Scientist: The target is the Activator of Hsp90 ATPase homologue 1/2-like C-terminal domain-containing protein.

Target sequence: MQEGLVVRRETHVSAPPAAVFALLTDPEKILRWMGTEADVEPKPEGLYLVNVTGARFARGSFREVVPVHRLAYSFGWDDSDVVPPGSSLVEIDLIEQPDGTLVRLTHSGLPNAEQCAGHAEGWAHYLDRLSEVAAGRDPGPDPWHGRTG

Starting minibinder sequence: SRLRRFYADLPLFSLLREARRVAAASADDESAAEAFRFFSRVAFRLLSRRRPSREELREAEERAEERRREHPGNPRMQRLLRRLAAFLRARLRQ

Co-folded model of the target and the binder:
Amino acid sequence: MQEGLVVRRETHVSAPPAAVFALLTDPEKILRWMGTEADVEPKPEGLYLVNVTGARFARGSFREVVPVHRLAYSFGWDDSDVVPPGSSLVEIDLIEQPDGTLVRLTHSGLPNAEQCAGHAEGWAHYLDRLSEVAAGRDPGPDPWHGRTG
Amino acid sequence: SRLRRFYADLPLFSLLREARRVAAASADDESAAEAFRFFSRVAFRLLSRRRPSREELREAEERAEERRREHPGNPRMQRLLRRLAAFLRARLRQ
């Protein structure tokens, strides 16, 4: 994690930006790659709430929504004093490519290197699942279901 | 208002954190795991942007009491389910 406390990740997915945007903003489509329950309102100040593992709620609010192109939302965990709800920022840019979309994710405002490492692992896991769904494949059951921390 | 909703939900955040801690301490107990999953679904519904109807609140309260009685396996989790039911009853009075 260069520059301390930021997670940066890029992944190419085989779907157009509008389809990827839907996978990031439609609760039923979010659940194809992340979580057991989702309630999101993709507009400024809208709710972001996802039960990511069946045992941990990610919660925040949207700050910026540029349809098809970009999302930004605050982020934290309902069970954490270290990264409480709303305490960090997730930014996702969707960049059209000839055969799909480059998904560029930045997660900033994390309090220390341990949290950065953990969230980097988490995003690698879920963005791999997003890539599978975007390609029309089923990533199968999430082996992280039930994780508490 | 959001501020009013925030203050009304403060006891729920505390209960959810405690319930998670109790479930983690009881990881080998399937009955505790099932009770925690139920608690989590109810808590998620209460935290969602669309408020549950009075009927939904009543049903959730009844199921919390039923779950507490029908599948004992962790006294601490059962106590938390009782507190969840009490929270739901308080919301029904509003």

All structures and binding outcomes here are computed, and none has been tested by experiment.

For the first trial, would you expect R17M+R20Y+L47M in the binder to destabilise the complex?

Colleague: Yes, it is likely much less stable. In the starting design, Arg17 rests against the target's Asp79, while Arg20 forms salt bridges with Asp78 and Asp79 and hydrogen-bonds to the Ala55 backbone. The binder's Leu47 lies on the target's Phe57. The variant has no reliable pose. Removing two positive charges beside an acidic loop may contribute, and the starting design remains the incumbent.

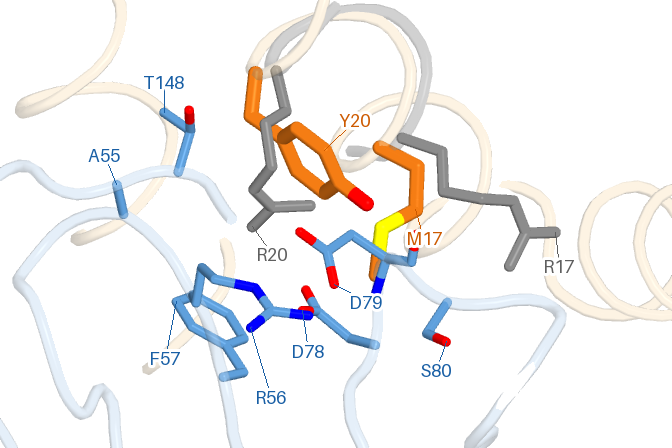
R17M and R20Y on the starting pose near the target's Ala55, Asp78 and Asp79, with old side chains gray, new ones orange and target residues blue. The close-ups each come from a single predicted structure, whose polar contacts are dashed; only those that persist from model to model count as bonds in the text.

Scientist: Would R20Y+S40R help or hurt the interaction?

Colleague: It is predicted to hurt badly, leaving no convincing complex. Tyrosine cannot reproduce Arg20's salt bridges, and the binder's small Ser40 only grazes the target's Asn51, Gly54 and Phe57, where arginine may lack room. Either could be responsible.

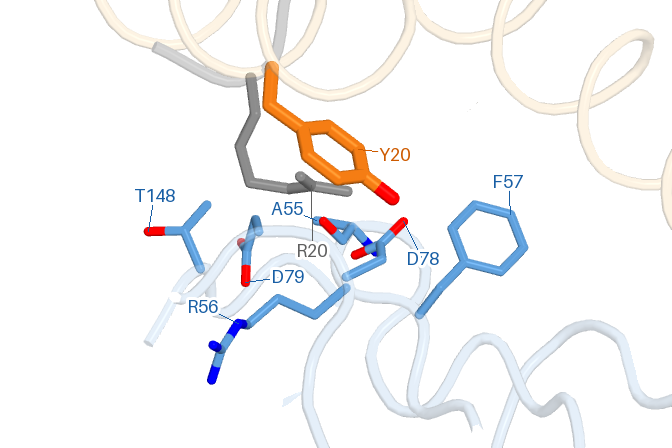
R20Y beside the target's Ala55, Arg56, Asp78 and Asp79.

Scientist: Suppose we introduce R2V+L3F+F13K. What happens to binding?

Colleague: It would likely improve, and this becomes the incumbent. Phe13, on the binder's first helix, lies against the target's Arg59, whereas Lys13 contacts Asp79 and forms a salt bridge with Asp81. Matching that acidic loop with a positive charge is a plausible reason for the gain, though the replacements come together. Val2 gives up Arg2's salt bridge to the target's Glu45, and position 3 makes no lasting contact either way.

The binder's Arg17 also gains a hydrogen bond to the Asp79 backbone. Its Arg20 loses the bonds to Ala55 and Asp78 and settles against the target's Arg56, a like charge.

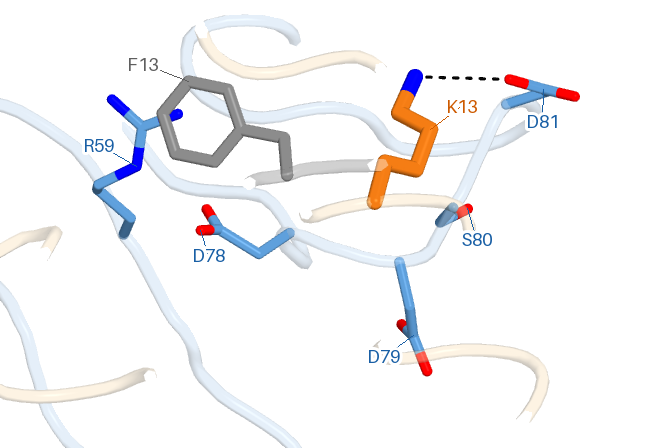
F13K among the target's Arg59, Asp79 and Asp81.

Scientist: Is R41W+A43G a gain, a loss or neutral?

Colleague: A large predicted loss, with no dependable pose. On the binder's second helix, Arg41 only brushes the target's Glu37, while Ala43 sits on Phe57. Glycine removes that methyl contact and tends to loosen helices, and tryptophan trades charge for bulk beside an acid. The incumbent stays.

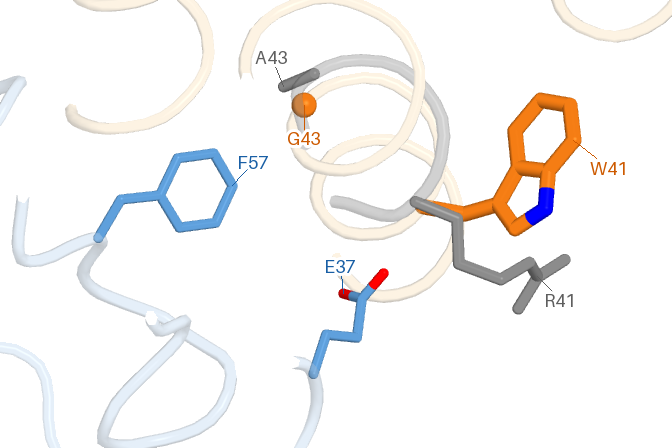
R41W and A43G on the incumbent's pose, with the target's Glu37 and Phe57.

Scientist: Does Y7R+R20Q make a better or a worse binder?

Colleague: A better one, by prediction, so both replacements are carried forward. Arg20 has a salt bridge to the target's Asp79 and a hydrogen bond to the Thr148 backbone, but sits close to positive Arg56. Gln20 fits against all three and hydrogen-bonds to the Gly149 backbone. A neutral amide may suit these mixed charges by keeping a hydrogen bond without the repulsion. Neither Tyr7 nor Arg7 holds a target contact, but an indirect contribution is possible.

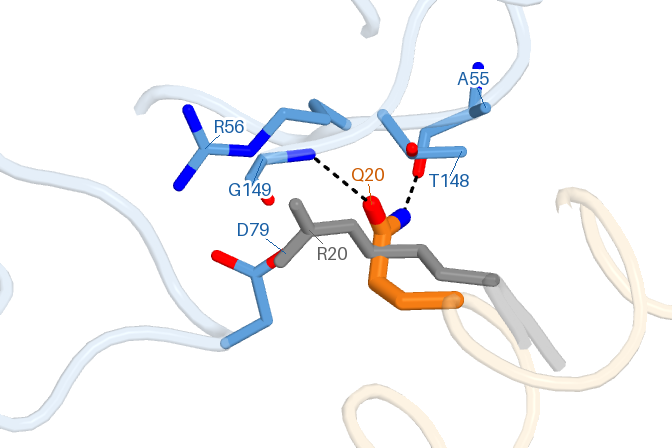
R20Q beside the target's Arg56, Asp79, Thr148 and Gly149.

Scientist: Would you expect K13H+L16K+R49Y to destabilise the complex?

Colleague: Yes, severely, according to the modelling, which finds no reliable pose. In the incumbent, Lys13 bonds to the target's Asp81 and the Ser80 backbone, and Leu16 lies against Phe57 and Asp78. Arg49, in a binder loop, forms salt bridges with the target's Asp39 and Glu41. Mostly neutral histidine and tyrosine would give up charge pairs at both sites, while Lys16 puts a charge beside an aromatic ring.

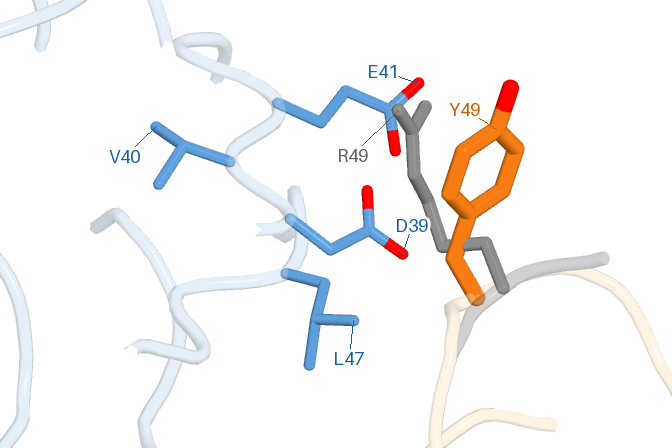
R49Y on the incumbent's pose near the target's Asp39, Glu41 and Leu47.

Scientist: Does A24F+F36Y help or hurt?

Colleague: It likely hurts a great deal, and the complex becomes uncertain. The binder's Ala24 just reaches the target's Thr148, and its Phe36 rests on Ala55. Both replacements add size, so crowding is possible, as is a cost for burying tyrosine's hydroxyl.

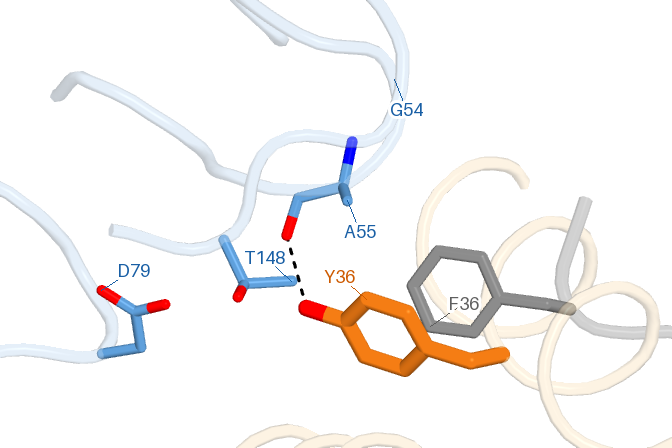
F36Y near the target's Gly54, Ala55, Asp79 and Thr148.

Scientist: Suppose we make F6W+R68A. How does binding respond?

Colleague: It would probably weaken sharply. Neither position, on the binder's first and third helices, has a steady target contact before or after. Yet Lys13 loses its salt bridge to the target's Asp81, Leu16 leaves Asp78 and Gln20 leaves Arg56. The effect seems indirect, and the contacts do not reveal how it arises.

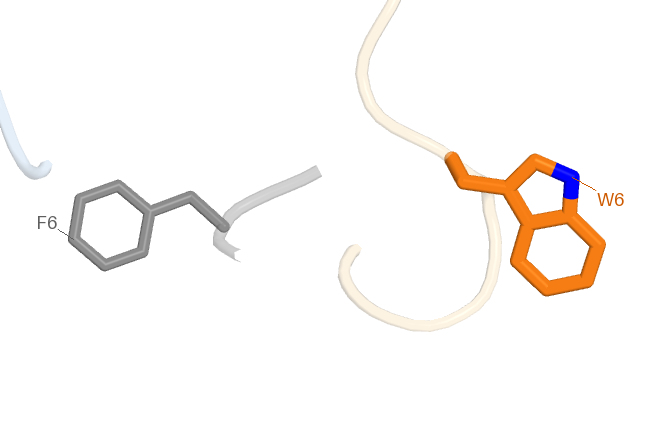
F6W, with the old binder laid onto the new pose and no target residue close enough to draw.

Scientist: How would you label Q20R+R82G: gain, loss or neutral?

Colleague: A heavy loss in predicted binding. Arg20 recovers its salt bridge to the target's Asp79 and its bond to the Thr148 backbone, but gives up the Gly149 bond and again sits beside Arg56. That fits the idea that glutamine suits this spot. However, Gly82 could weaken the binder's fourth helix, even though that position holds no target contact. Gln20 and Arg82 stay.

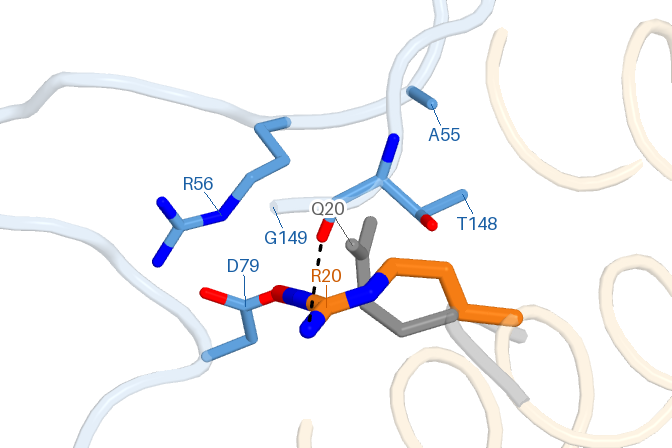
Q20R among the target's Arg56, Asp79, Thr148 and Gly149.

Scientist: Is the binder better or worse with L16K+R17K?

Colleague: Predicted to be worse, so the incumbent stands. Lys16 still touches the target's Phe57 and adds a hydrogen bond to the Ala55 backbone, but loses leucine's contact with Asp78. Lys17 preserves Arg17's salt bridge to Asp81 and also touches Asp79. Meanwhile, the binder's Gln20 loses its contact with Arg56 and its bond to Gly149. The new contacts apparently fail to make up for those lost.

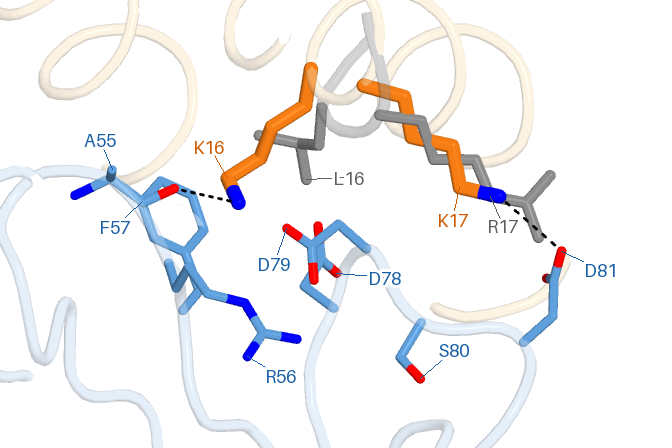
L16K and R17K near the target's Ala55, Phe57, Asp79 and Asp81.

Scientist: Would L16T+S40M+R49H destabilise the complex?

Colleague: Yes, it is likely far less stable, and no trustworthy pose emerges. Threonine offers less nonpolar surface than Leu16 to the target's Phe57. Methionine cannot make the hydroxyl hydrogen bond that Ser40 now offers the target's Gly54 backbone. Histidine lacks Arg49's reach and dependable charge for Asp39 and Glu41. Any of these might matter.

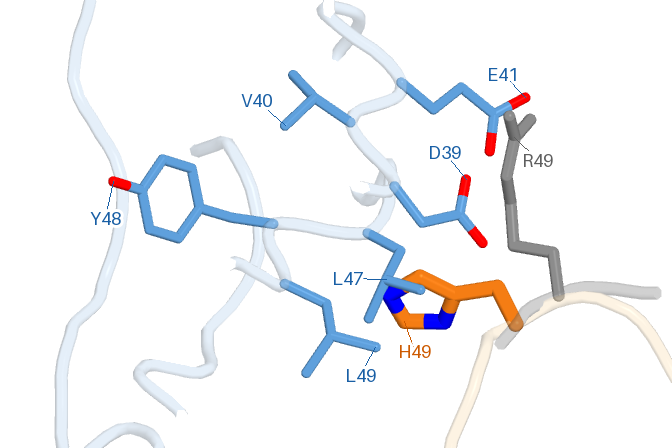
R49H on the incumbent's pose beside the target's Asp39, Glu41 and Leu47.

Scientist: Would S40D+F44L help or hurt?

Colleague: The prediction is that it hurts greatly, with no settled binding position. The binder's Phe44 spreads over the target's strands, touching Glu37, Ala38, Asp39, Leu49, Val50, Asn51 and Phe57. Leucine is smaller and lacks the flat ring, so it probably covers that surface poorly. Aspartate also replaces Ser40's hydroxyl with a negative charge beside the target's Gly54 backbone.

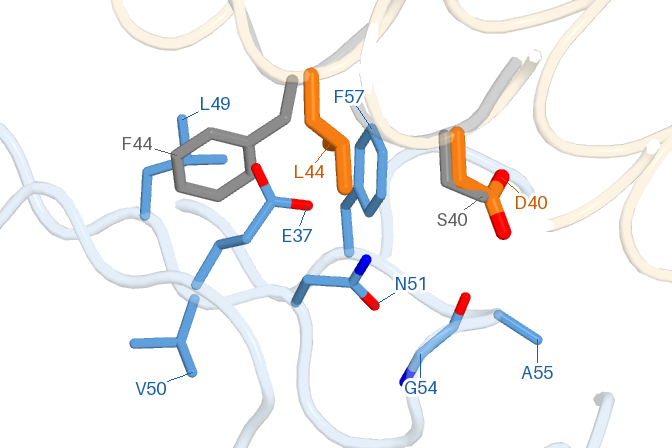
S40D and F44L on the incumbent's pose near the target's Leu49, Asn51, Gly54 and Phe57.

Scientist: What happens to binding if we introduce F6D+F36R?

Colleague: It would probably fall a long way. Where Phe36 simply rests on the target's Ala55, Arg36 bonds to its backbone, pairs with Asp79 and touches Thr148. The binder's Ser40 also gains contact with Ala55. But Lys13 loses its Asp81 salt bridge, and Gln20 leaves Arg56 and switches its hydrogen bond from Gly149 to Thr148. Asp6 has no lasting target contact, though it might disturb the binder's fold. New bonds alone evidently do not ensure a better prediction.

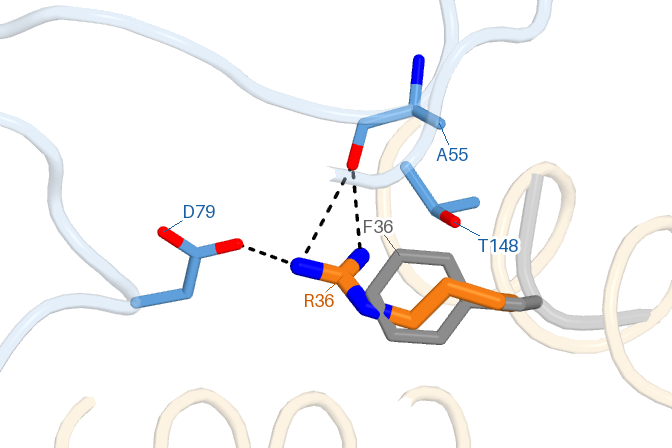
F36R with the target's Ala55, Asp79 and Thr148, the old binder laid onto the new pose.

Scientist: Gain, loss or neutral for K13V+F36I+S48L?

Colleague: A large computed loss, without a credible pose. Valine cannot make Lys13's bonds to the target's Ser80 and Asp81, and isoleucine removes the ring resting on Ala55. The binder's Ser48 lightly touches the target's Asp39, Leu47 and Leu49, where a leucine may be too bulky. Their separate effects are unknown.

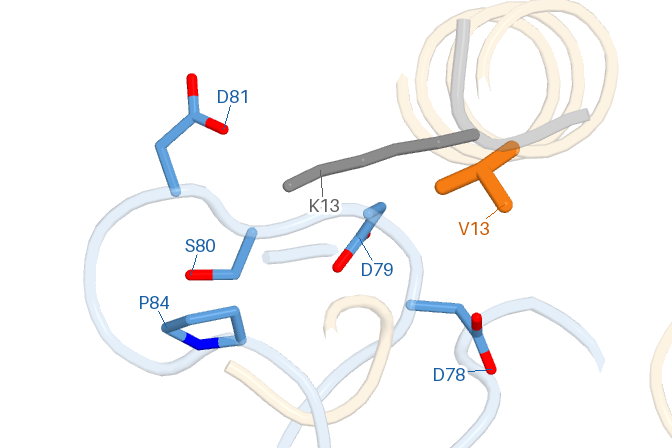
K13V on the incumbent's pose beside the target's Asp79, Ser80 and Asp81.

Scientist: Does K13Y+R49I give a better or a worse binder?

Colleague: A much worse one is predicted, and its placement is unresolved. The pair removes the positive charges facing the target's Asp81 on one side and Asp39 and Glu41 on the other. Arg49 also hydrogen-bonds through its backbone to Asp39. Isoleucine could in principle keep that bond, but not the salt bridges.

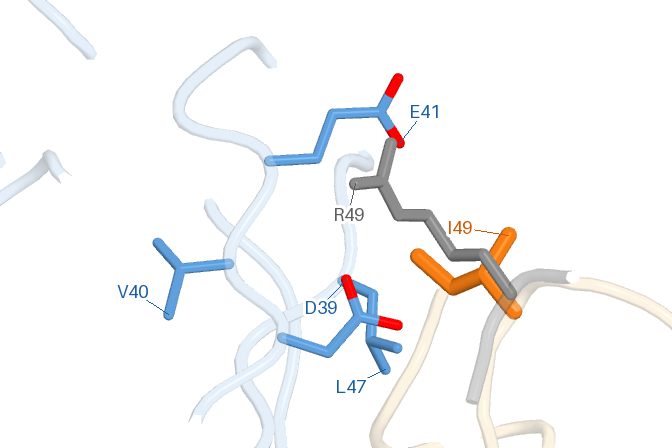
R49I on the incumbent's pose near the target's Asp39, Glu41 and Leu47.

Scientist: Would you expect F36Y+F44L to destabilise the complex?

Colleague: Yes, likely by a wide margin, with no clear docking arrangement. The changes look conservative, but one adds a hydroxyl to the ring on the target's Ala55, and the other shrinks the binder's broadest contact. Both have appeared in other weakened variants, though never alone.

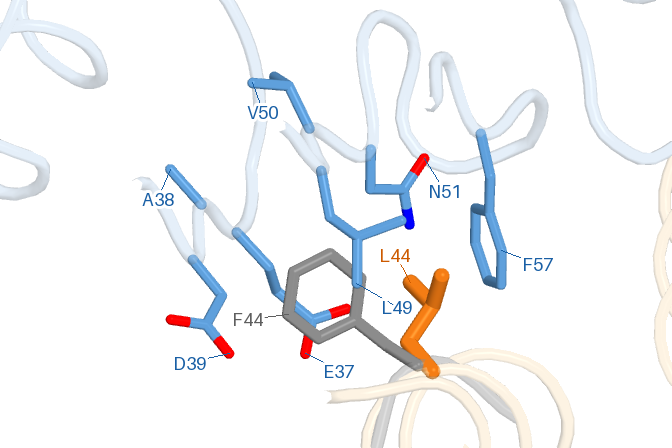
F44L on the incumbent's pose over the target's Glu37, Asp39, Leu49, Asn51 and Phe57.

Scientist: Does F6T+A23H+A24K help or hurt the interaction?

Colleague: It is expected to hurt considerably. The binder's Ala23 and Ala24 skim the target's Thr148, and none of the three new residues makes a steady contact. The pose shifts, Gln20 parts from the target's Arg56 and Gly149, and Ser40 loses its bond to Gly54. Larger side chains may fit poorly at this edge, or losing Phe6 may act indirectly.

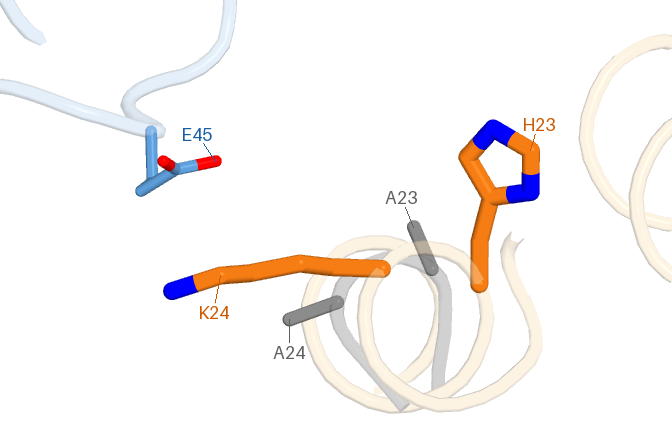
A23H and A24K with the target's Glu45, the old binder laid onto the new pose.

Scientist: Suppose we introduce A43E+F44Y. What becomes of binding?

Colleague: It would probably weaken drastically, and no reliable complex appears. Glutamate puts a larger, charged group where Ala43 meets the target's Phe57. Tyrosine keeps the ring of Phe44, but its hydroxyl may be hard to accommodate against the target's strands. The incumbent is unchanged.

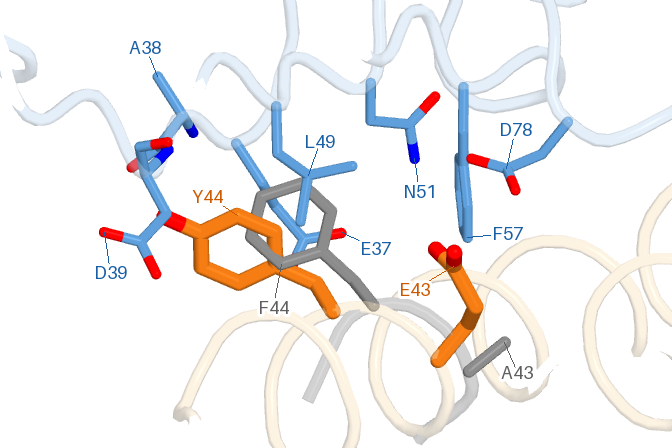
A43E and F44Y on the incumbent's pose near the target's Glu37, Asp39, Leu49 and Phe57.

Scientist: Which design is best overall?

Colleague: The one carrying R2V+L3F+Y7R+F13K+R20Q. It is predicted to bind far better than the start, with a confidently modelled interface.

Its sequence is: SVFRRFRADLPLKSLLREAQRVAAASADDESAAEAFRFFSRVAFRLLSRRRPSREELREAEERAEERRREHPGNPRMQRLLRRLAAFLRARLRQ

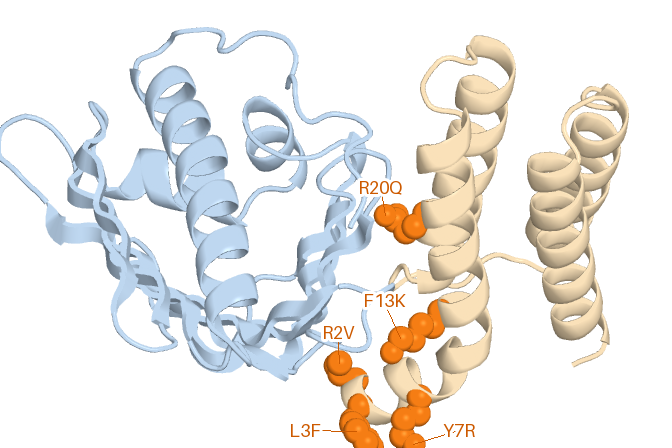
The final complex, with the target pale blue, the binder pale orange and side chains that differ from the start as orange spheres.

Scientist: What does this target want from a binder?

Colleague: The predictions favor a nonpolar centre flanked by positive charges. The binder's Phe44 covers the target's strands, while Leu16, Ala43 and Leu47 gather around the target's Phe57, and Phe36 rests on Ala55. On one flank, the binder's Lys13 and Arg17 pair with Asp81. On the other, its Arg49 pairs with Asp39 and Glu41. Neutral, polar Gln20 suits the spot between the target's Arg56 and Asp79, and small Ser40 bonds to the Gly54 backbone.

The predictions disfavor variants that remove those flanking charges, put charges against the target's Phe57, alter the binder's Phe36 or Phe44, or enlarge its residues 23, 24 and 40. Even replacing the binder's Phe6, which has no steady target contact, accompanies large predicted losses. Because every trial combines replacements, these preferences are inferences about individual positions.